# Nanobody substitutions against a bacterial CENP-V/GFA domain-containing protein

Target, a bacterial CENP-V/GFA domain-containing protein or one domain of it: MLAATCHCKAVHIEVDAPPAAFNACQCSICRRYGALWAYYRPDEVRIAGETEFYCWGDRTLEFHRCRQCGCVTHWAPTDRTETRMAVNGRLFDPADVATVPVRGSPGPA

Starting nanobody, numbered sequentially along the chain: QLQLVESGGGLVQAGGSMRLSCAASRNIGLEFVGWHRQAPGKQRELVAKIFFNHIHYADSVKGRFTISRDNTKNTVYLQMNSLKVEDTAVYYCAAWDFIEVEEYWGQGTQVTVSS

All structures and binding effects described here were predicted by computation, and none was measured.

## Tryptophan 96 to phenylalanine

Predicted binding rose when the binder's tryptophan 96, in CDR3, was changed to phenylalanine. Trp96 had rested against target Tyr39, Ser105, Gly107 and Pro108, and the smaller ring kept all but Ser105. Binder Asn53 also lost its hydrogen bond to target Asp79. These losses did not explain the gain, though a single ring may have fitted more comfortably. This mutant became the baseline.

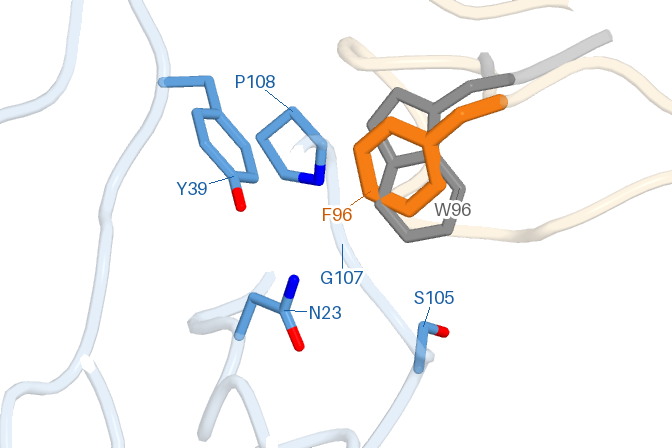
Tryptophan 96 (gray) to phenylalanine (orange), with target Tyr39, Ser105, Gly107 and Pro108 in blue. Dashes in these pictures mark polar contacts in a single prediction; only those that persist from model to model count as bonds in the text.

## Phenylalanine 52 to leucine

Changing phenylalanine 52 to leucine in CDR2 made predicted binding much weaker. The ring had spanned target Thr60, Leu61, Trp75, Pro77, Glu82 and Arg84, and the mutant could not be placed reliably. Leucine is hydrophobic but smaller, and may have covered too little of that surface in this background. The baseline was kept.

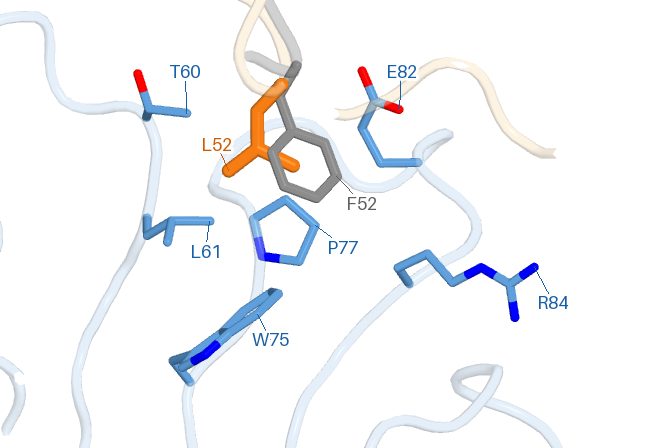
Phenylalanine 52 to leucine, overlaid on the baseline pose beside target Leu61, Trp75 and Pro77.

## Phenylalanine 51 to leucine and glutamate 102 to tryptophan

Phenylalanine 51 to leucine with glutamate 102 to tryptophan was predicted to give a far looser binder than the baseline. In CDR2, Phe51 had touched target Thr60, Leu61, Pro108 and Ala109, while Glu102 in CDR3 had formed a salt bridge with target Arg103. No dependable complex emerged, and losing either the ring or the charge could have been responsible.

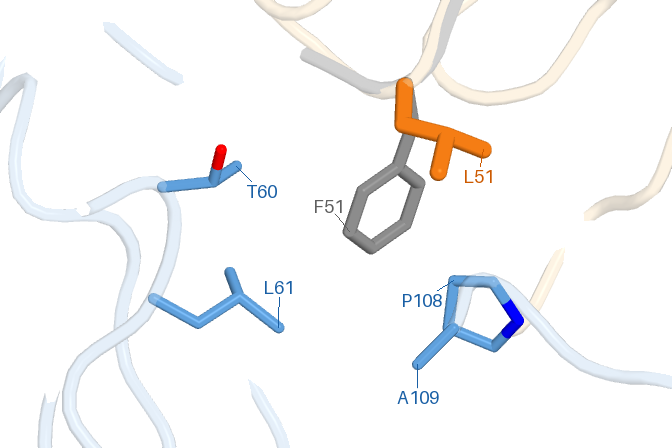
Phenylalanine 51 to leucine, overlaid on the baseline pose beside target Thr60, Leu61, Pro108 and Ala109.

## Phenylalanine 32 to asparagine and phenylalanine 96 to leucine

With phenylalanine 32 changed to asparagine and phenylalanine 96 to leucine, the binder fell far short of the baseline in modelled binding. Both rings, from CDR1 and CDR3 respectively, had lain against target Gly107 and Pro108. Glycine and proline offer good surfaces for flat aromatic faces, which both replacements lacked. The mutant's position was uncertain, and the two effects could not be separated.

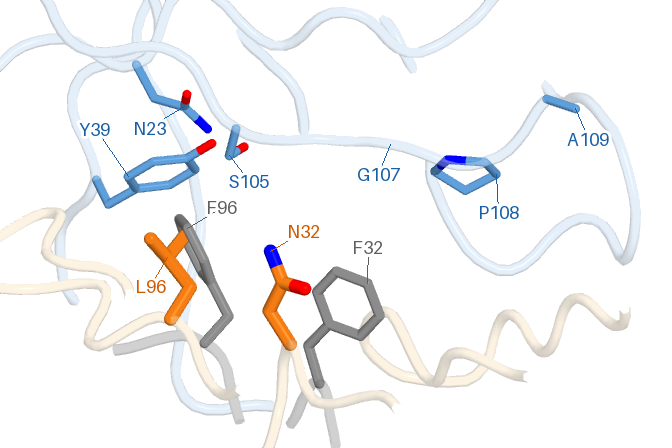
Phenylalanine 96 to leucine and phenylalanine 32 to asparagine, near target Tyr39, Gly107 and Pro108.

## Phenylalanines 32 and 51 to tyrosine and phenylalanine 52 to glutamine

Predicted affinity after changing phenylalanines 32 and 51 to tyrosine and phenylalanine 52 to glutamine showed no clear departure from the baseline. Binder Tyr32 still met target Gly107 and Pro108, whereas binder Tyr51 retained only Pro108. Gln52 gave up the hydrophobic patch but stayed against target Glu82 and Arg84 and hydrogen-bonded to the Thr83 backbone. Binder His54 switched its hydrogen bond from target Asp58 to Glu82. New polar contacts may have offset the lost packing. The baseline was unchanged.

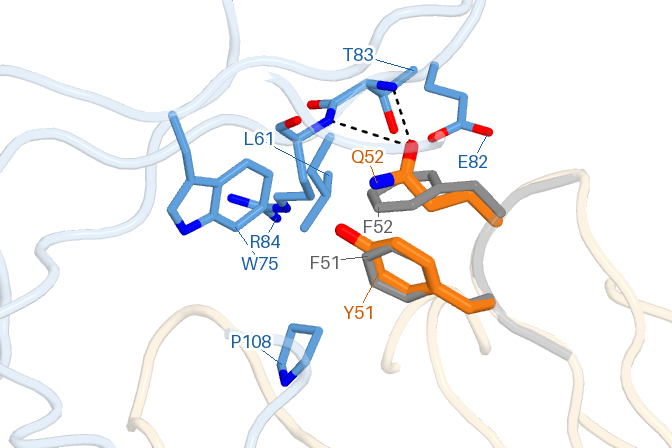
Phenylalanine 52 to glutamine and phenylalanine 51 to tyrosine, with the baseline overlaid on the new pose near target Glu82, Thr83 and Pro108.

## Glutamate 31 to histidine and histidine 54 to serine

The mutant combining glutamate 31 to histidine and histidine 54 to serine was predicted to be much less able to bind. Glu31 in CDR1 had made a salt bridge with target Arg84 and a hydrogen bond with Thr83, and His54 in CDR2 had hydrogen-bonded to target Asp58. The mutant had no convincing placement. The missing negative charge or serine's shorter reach may have undone these polar links.

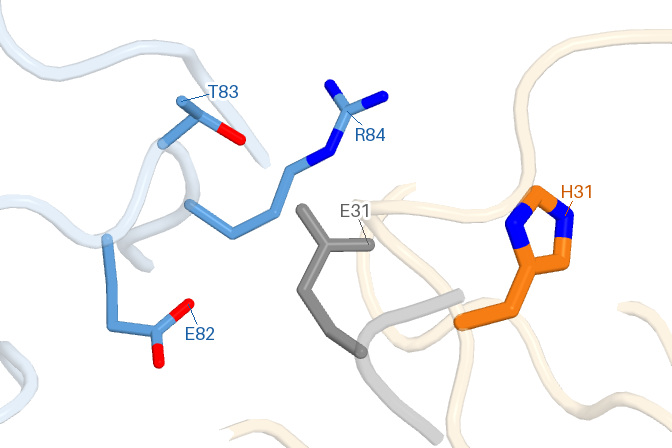
Glutamate 31 to histidine, overlaid on the baseline pose beside target Glu82, Thr83 and Arg84.

## Phenylalanine 96 to serine

Computed binding dropped sharply on changing phenylalanine 96 to serine, and the bound arrangement became uncertain. A small hydroxyl side chain probably could not replace a ring against target Tyr39, Gly107 and Pro108. Alongside the tryptophan and leucine results, this suggested a preference for an aromatic residue here.

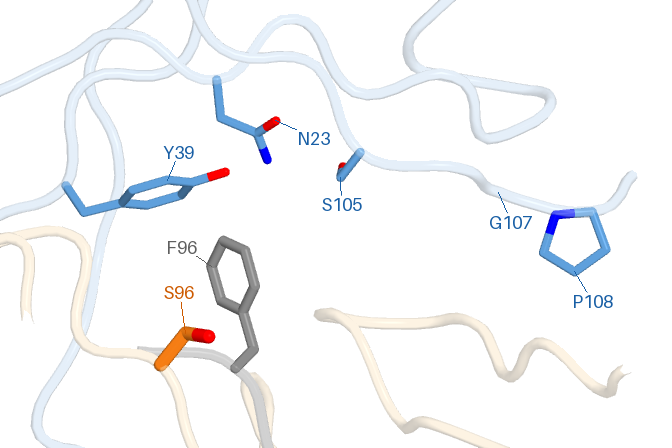
Phenylalanine 96 to serine, near target Tyr39, Gly107 and Pro108.

## Phenylalanine 52 to leucine and isoleucine 99 to tryptophan

Pairing phenylalanine 52 to leucine with isoleucine 99 to tryptophan made modelled binding far weaker. Ile99 in CDR3 had only grazed target Ala20 and Arg84, and no trustworthy structure showed where the larger ring went. Leu52 alone had already fared poorly on this baseline, so the result showed only that Trp99 did not compensate.

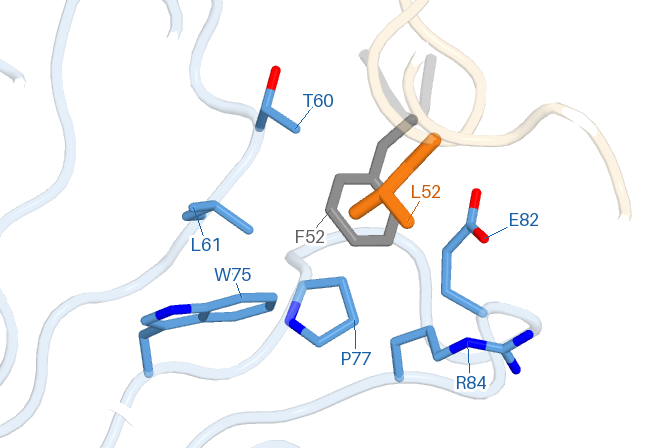
Phenylalanine 52 to leucine, near target Trp75, Pro77, Glu82 and Arg84.

## Phenylalanine 98 and isoleucine 99 to valine

Changing both phenylalanine 98 and isoleucine 99 to valine was expected to leave a much looser binder. Phe98 in CDR3 had nestled among target Tyr39, Arg84 and Pro108, which a short, branched valine would struggle to bridge. That seemed a greater loss than the marginal contacts of binder Ile99, but neither substitution was isolated and the complex was unresolved.

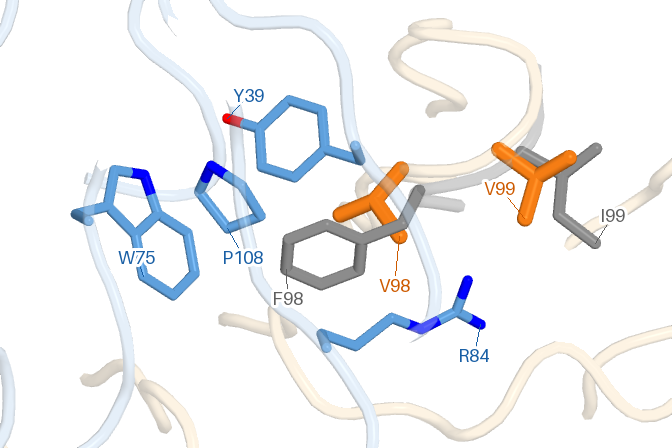
Phenylalanine 98 and isoleucine 99 to valine, near target Tyr39, Trp75, Arg84 and Pro108.

## Phenylalanine 32 and isoleucine 99 to tyrosine

With phenylalanine 32 and isoleucine 99 both changed to tyrosine, the binder outperformed the baseline in predicted binding. Tyr32 preserved the ring contact with target Gly107 and Pro108, while Tyr99 settled against target Ala20, which isoleucine had scarcely reached. The added packing was a plausible contributor, although the gain belonged to the pair. Both joined Phe96 in the new baseline.

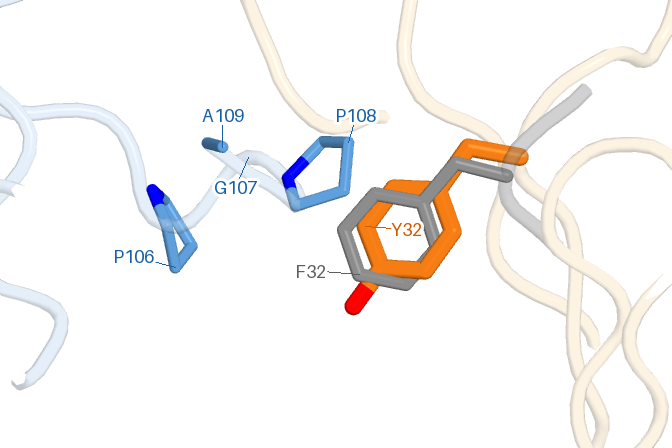
Phenylalanine 32 to tyrosine, beside target Pro106, Gly107, Pro108 and Ala109.

## Phenylalanine 52 to leucine alongside Tyr32 and Tyr99

Computed affinity for phenylalanine 52 to leucine showed a steep decline from the updated baseline. Leu52 touched target Pro77 and Glu82 but lost Thr60, Leu61, Trp75 and Arg84. Binder Asn53 gained packing against target Glu82, apparently too little to make up for the smaller footprint. The baseline retained Phe52.

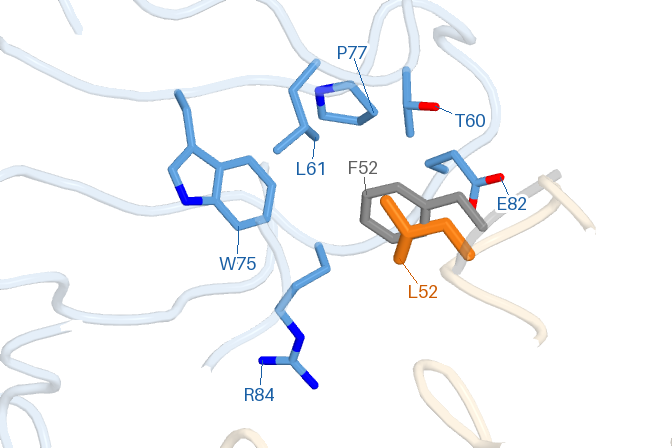
Phenylalanine 52 to leucine, among target Thr60, Leu61, Trp75, Pro77, Glu82 and Arg84.

## Tyrosine 32 to phenylalanine and phenylalanine 51 to arginine

The mutant carrying tyrosine 32 to phenylalanine and phenylalanine 51 to arginine was predicted to be less able to bind. Binder Phe32 kept target Pro108 but lost Gly107. Arg51 left target Leu61 and merely brushed Thr60 and Pro108, and binder Tyr99 came away from target Ala20. A flexible, charged chain probably suited this largely nonpolar patch poorly, though the reversal at position 32 may also have mattered.

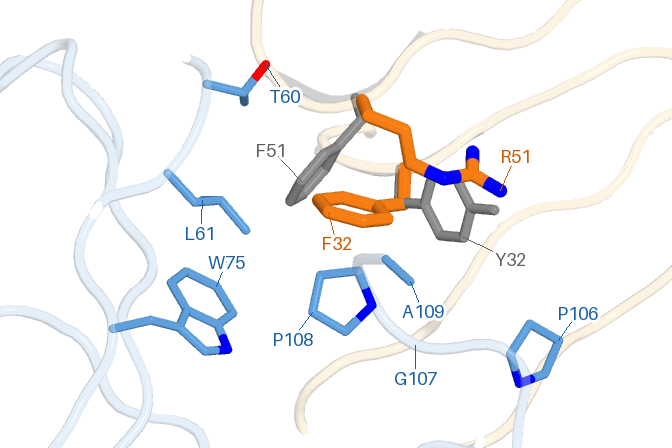
Phenylalanine 51 to arginine and tyrosine 32 to phenylalanine, near target Thr60, Leu61, Gly107 and Pro108.

## Tyrosine 32 to isoleucine, glutamate 100 to glutamine and valine 101 to aspartate

Given tyrosine 32 to isoleucine, glutamate 100 to glutamine and valine 101 to aspartate, predicted binding fell steeply, with no reliable complex. Binder Val101 had fitted against target Ala21, Asn23, Tyr39 and Arg103, where burying a carboxylate could be costly. Losing the ring at position 32 was another possible cause. Binder Glu100 had bonded to target Arg103 through its backbone, which glutamine could in principle still do.

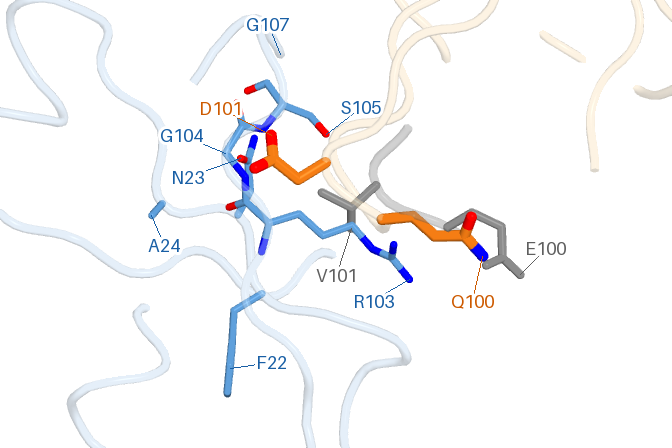
Valine 101 to aspartate and glutamate 100 to glutamine, overlaid on the baseline pose near target Asn23, Arg103 and Ser105.

## Tyrosine 32 to proline

Tyrosine 32 to proline made computed binding much weaker and left the binder's placement in doubt. It removed the aromatic face that had covered target Gly107 and Pro108. Proline also restricts the backbone and lacks an amide hydrogen, so it may have distorted CDR1 as well.

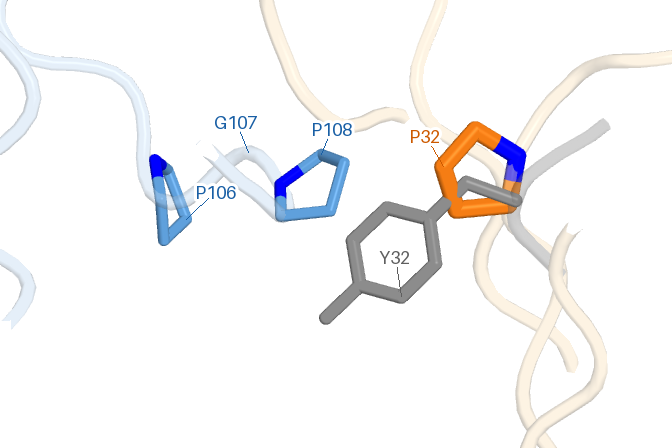
Tyrosine 32 to proline, overlaid on the baseline pose beside target Pro106, Gly107 and Pro108.

## Glutamate 31 to histidine, phenylalanine 51 to arginine and asparagine 53 to leucine

Together, glutamate 31 to histidine, phenylalanine 51 to arginine and asparagine 53 to leucine were predicted to produce a far looser binder. His31 hydrogen-bonded to target Glu82 and Thr83 but lacked the salt bridge to Arg84. Arg51 abandoned the ring's contacts and only skimmed target Cys27, while Leu53 reached target Thr60. Elsewhere, binder Tyr32 lost target Gly107, binder Phe52 lost target Pro77, and binder Tyr99 moved from target Ala20 to Arg84, suggesting a broadly shifted interface.

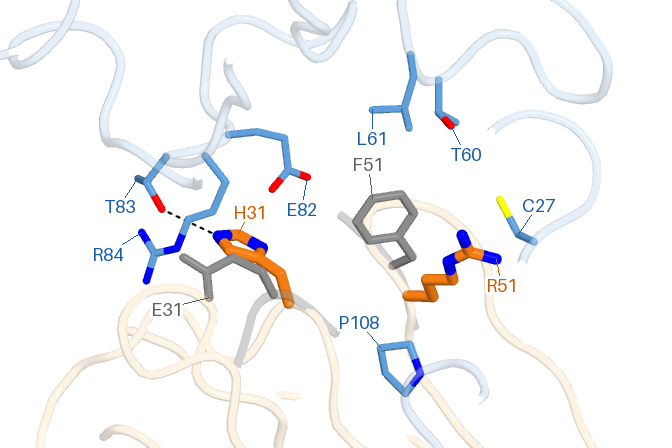
Glutamate 31 to histidine and phenylalanine 51 to arginine, with target Cys27, Glu82, Thr83 and Arg84.

## Glutamate 31 to proline and phenylalanines 52 and 98 to tryptophan

With glutamate 31 changed to proline and phenylalanines 52 and 98 to tryptophan, the binder greatly underperformed the baseline in modelled binding. Each original side chain had contacted target Arg84. Proline removed its charge partner, and the bulkier rings may have crowded it, but no credible structure was available to distinguish these explanations.

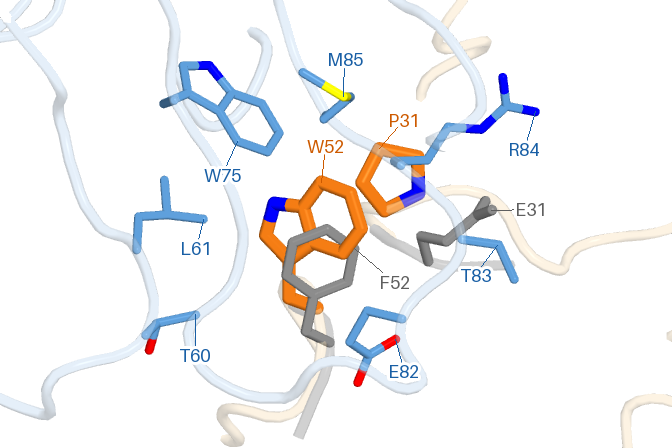
Phenylalanine 52 to tryptophan and glutamate 31 to proline, overlaid on the baseline pose near target Trp75, Thr83 and Arg84.

## Valine 33 to alanine, phenylalanine 52 to leucine and glutamate 100 to arginine

Predicted affinity with valine 33 to alanine, phenylalanine 52 to leucine and glutamate 100 to arginine improved over the baseline. Position 33 in CDR1 had no persistent target contact before or after, Leu52 met only target Thr60 and Glu82, and Arg100 kept the backbone hydrogen bond to target Arg103. These contacts did not explain the gain. Since Leu52 alone had been strongly unfavorable, Ala33, Arg100 or both apparently compensated, perhaps through loop shape or charge. All three substitutions were kept.

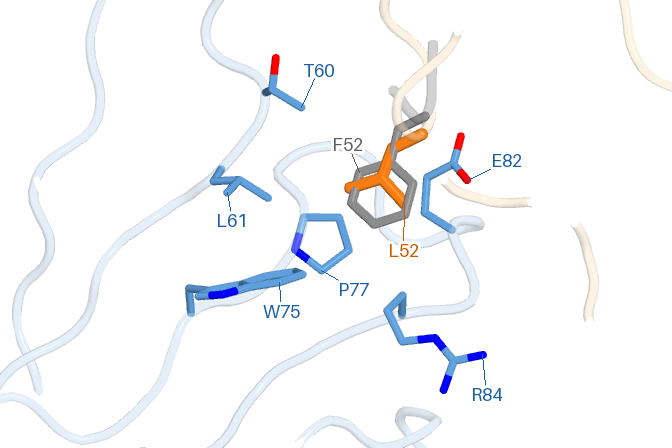
Phenylalanine 52 to leucine, with target Thr60, Leu61, Trp75 and Glu82.

## The combined substitutions

That mutant was the best design overall, with predicted binding far above the start. It differed from the starting nanobody at Tyr32, Ala33, Leu52, Phe96, Tyr99 and Arg100.

Final sequence: QLQLVESGGGLVQAGGSMRLSCAASRNIGLEYAGWHRQAPGKQRELVAKIFLNHIHYADSVKGRFTISRDNTKNTVYLQMNSLKVEDTAVYYCAAFDFYRVEEYWGQGTQVTVSS

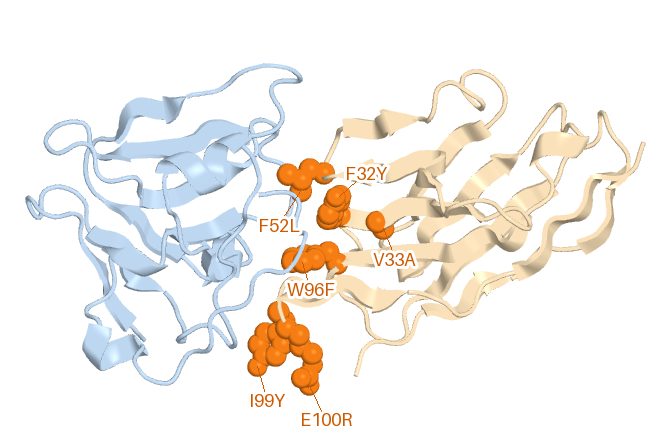
The whole final complex, with the target pale blue, the binder pale orange and side chains that differ from the start as orange spheres.

## What the predictions favored

The predictions favored aromatic binder residues around target Gly107 and Pro108 and the neighboring Tyr39 and Leu61: tyrosine or phenylalanine at position 32, and phenylalanine at 51, 96 and 98. Single substitutions supported this at 32 and 96, while the evidence at 51 and 98 came from combinations. The best design extended this packing with Tyr99 against target Ala20 and a small hydrophobic Val101 beside target Ala21 and Tyr39.

Complementary charges bordered that core. Binder Glu31 paired with target Arg41 and Arg84, binder Glu102 with target Arg103, and the binder's framework Arg69 with target Glu82. Position 52 depended on context: leucine was favored over phenylalanine only alongside Ala33 and Arg100, and glutamine was tolerated alongside Tyr32 and Tyr51.

The clearest things to avoid were serine at 96, proline at 32 and leucine at 52 on its own. The predictions also disfavored combinations that stripped the core rings, removed the acids at 31 or 102, or put a charge at 51 or 101.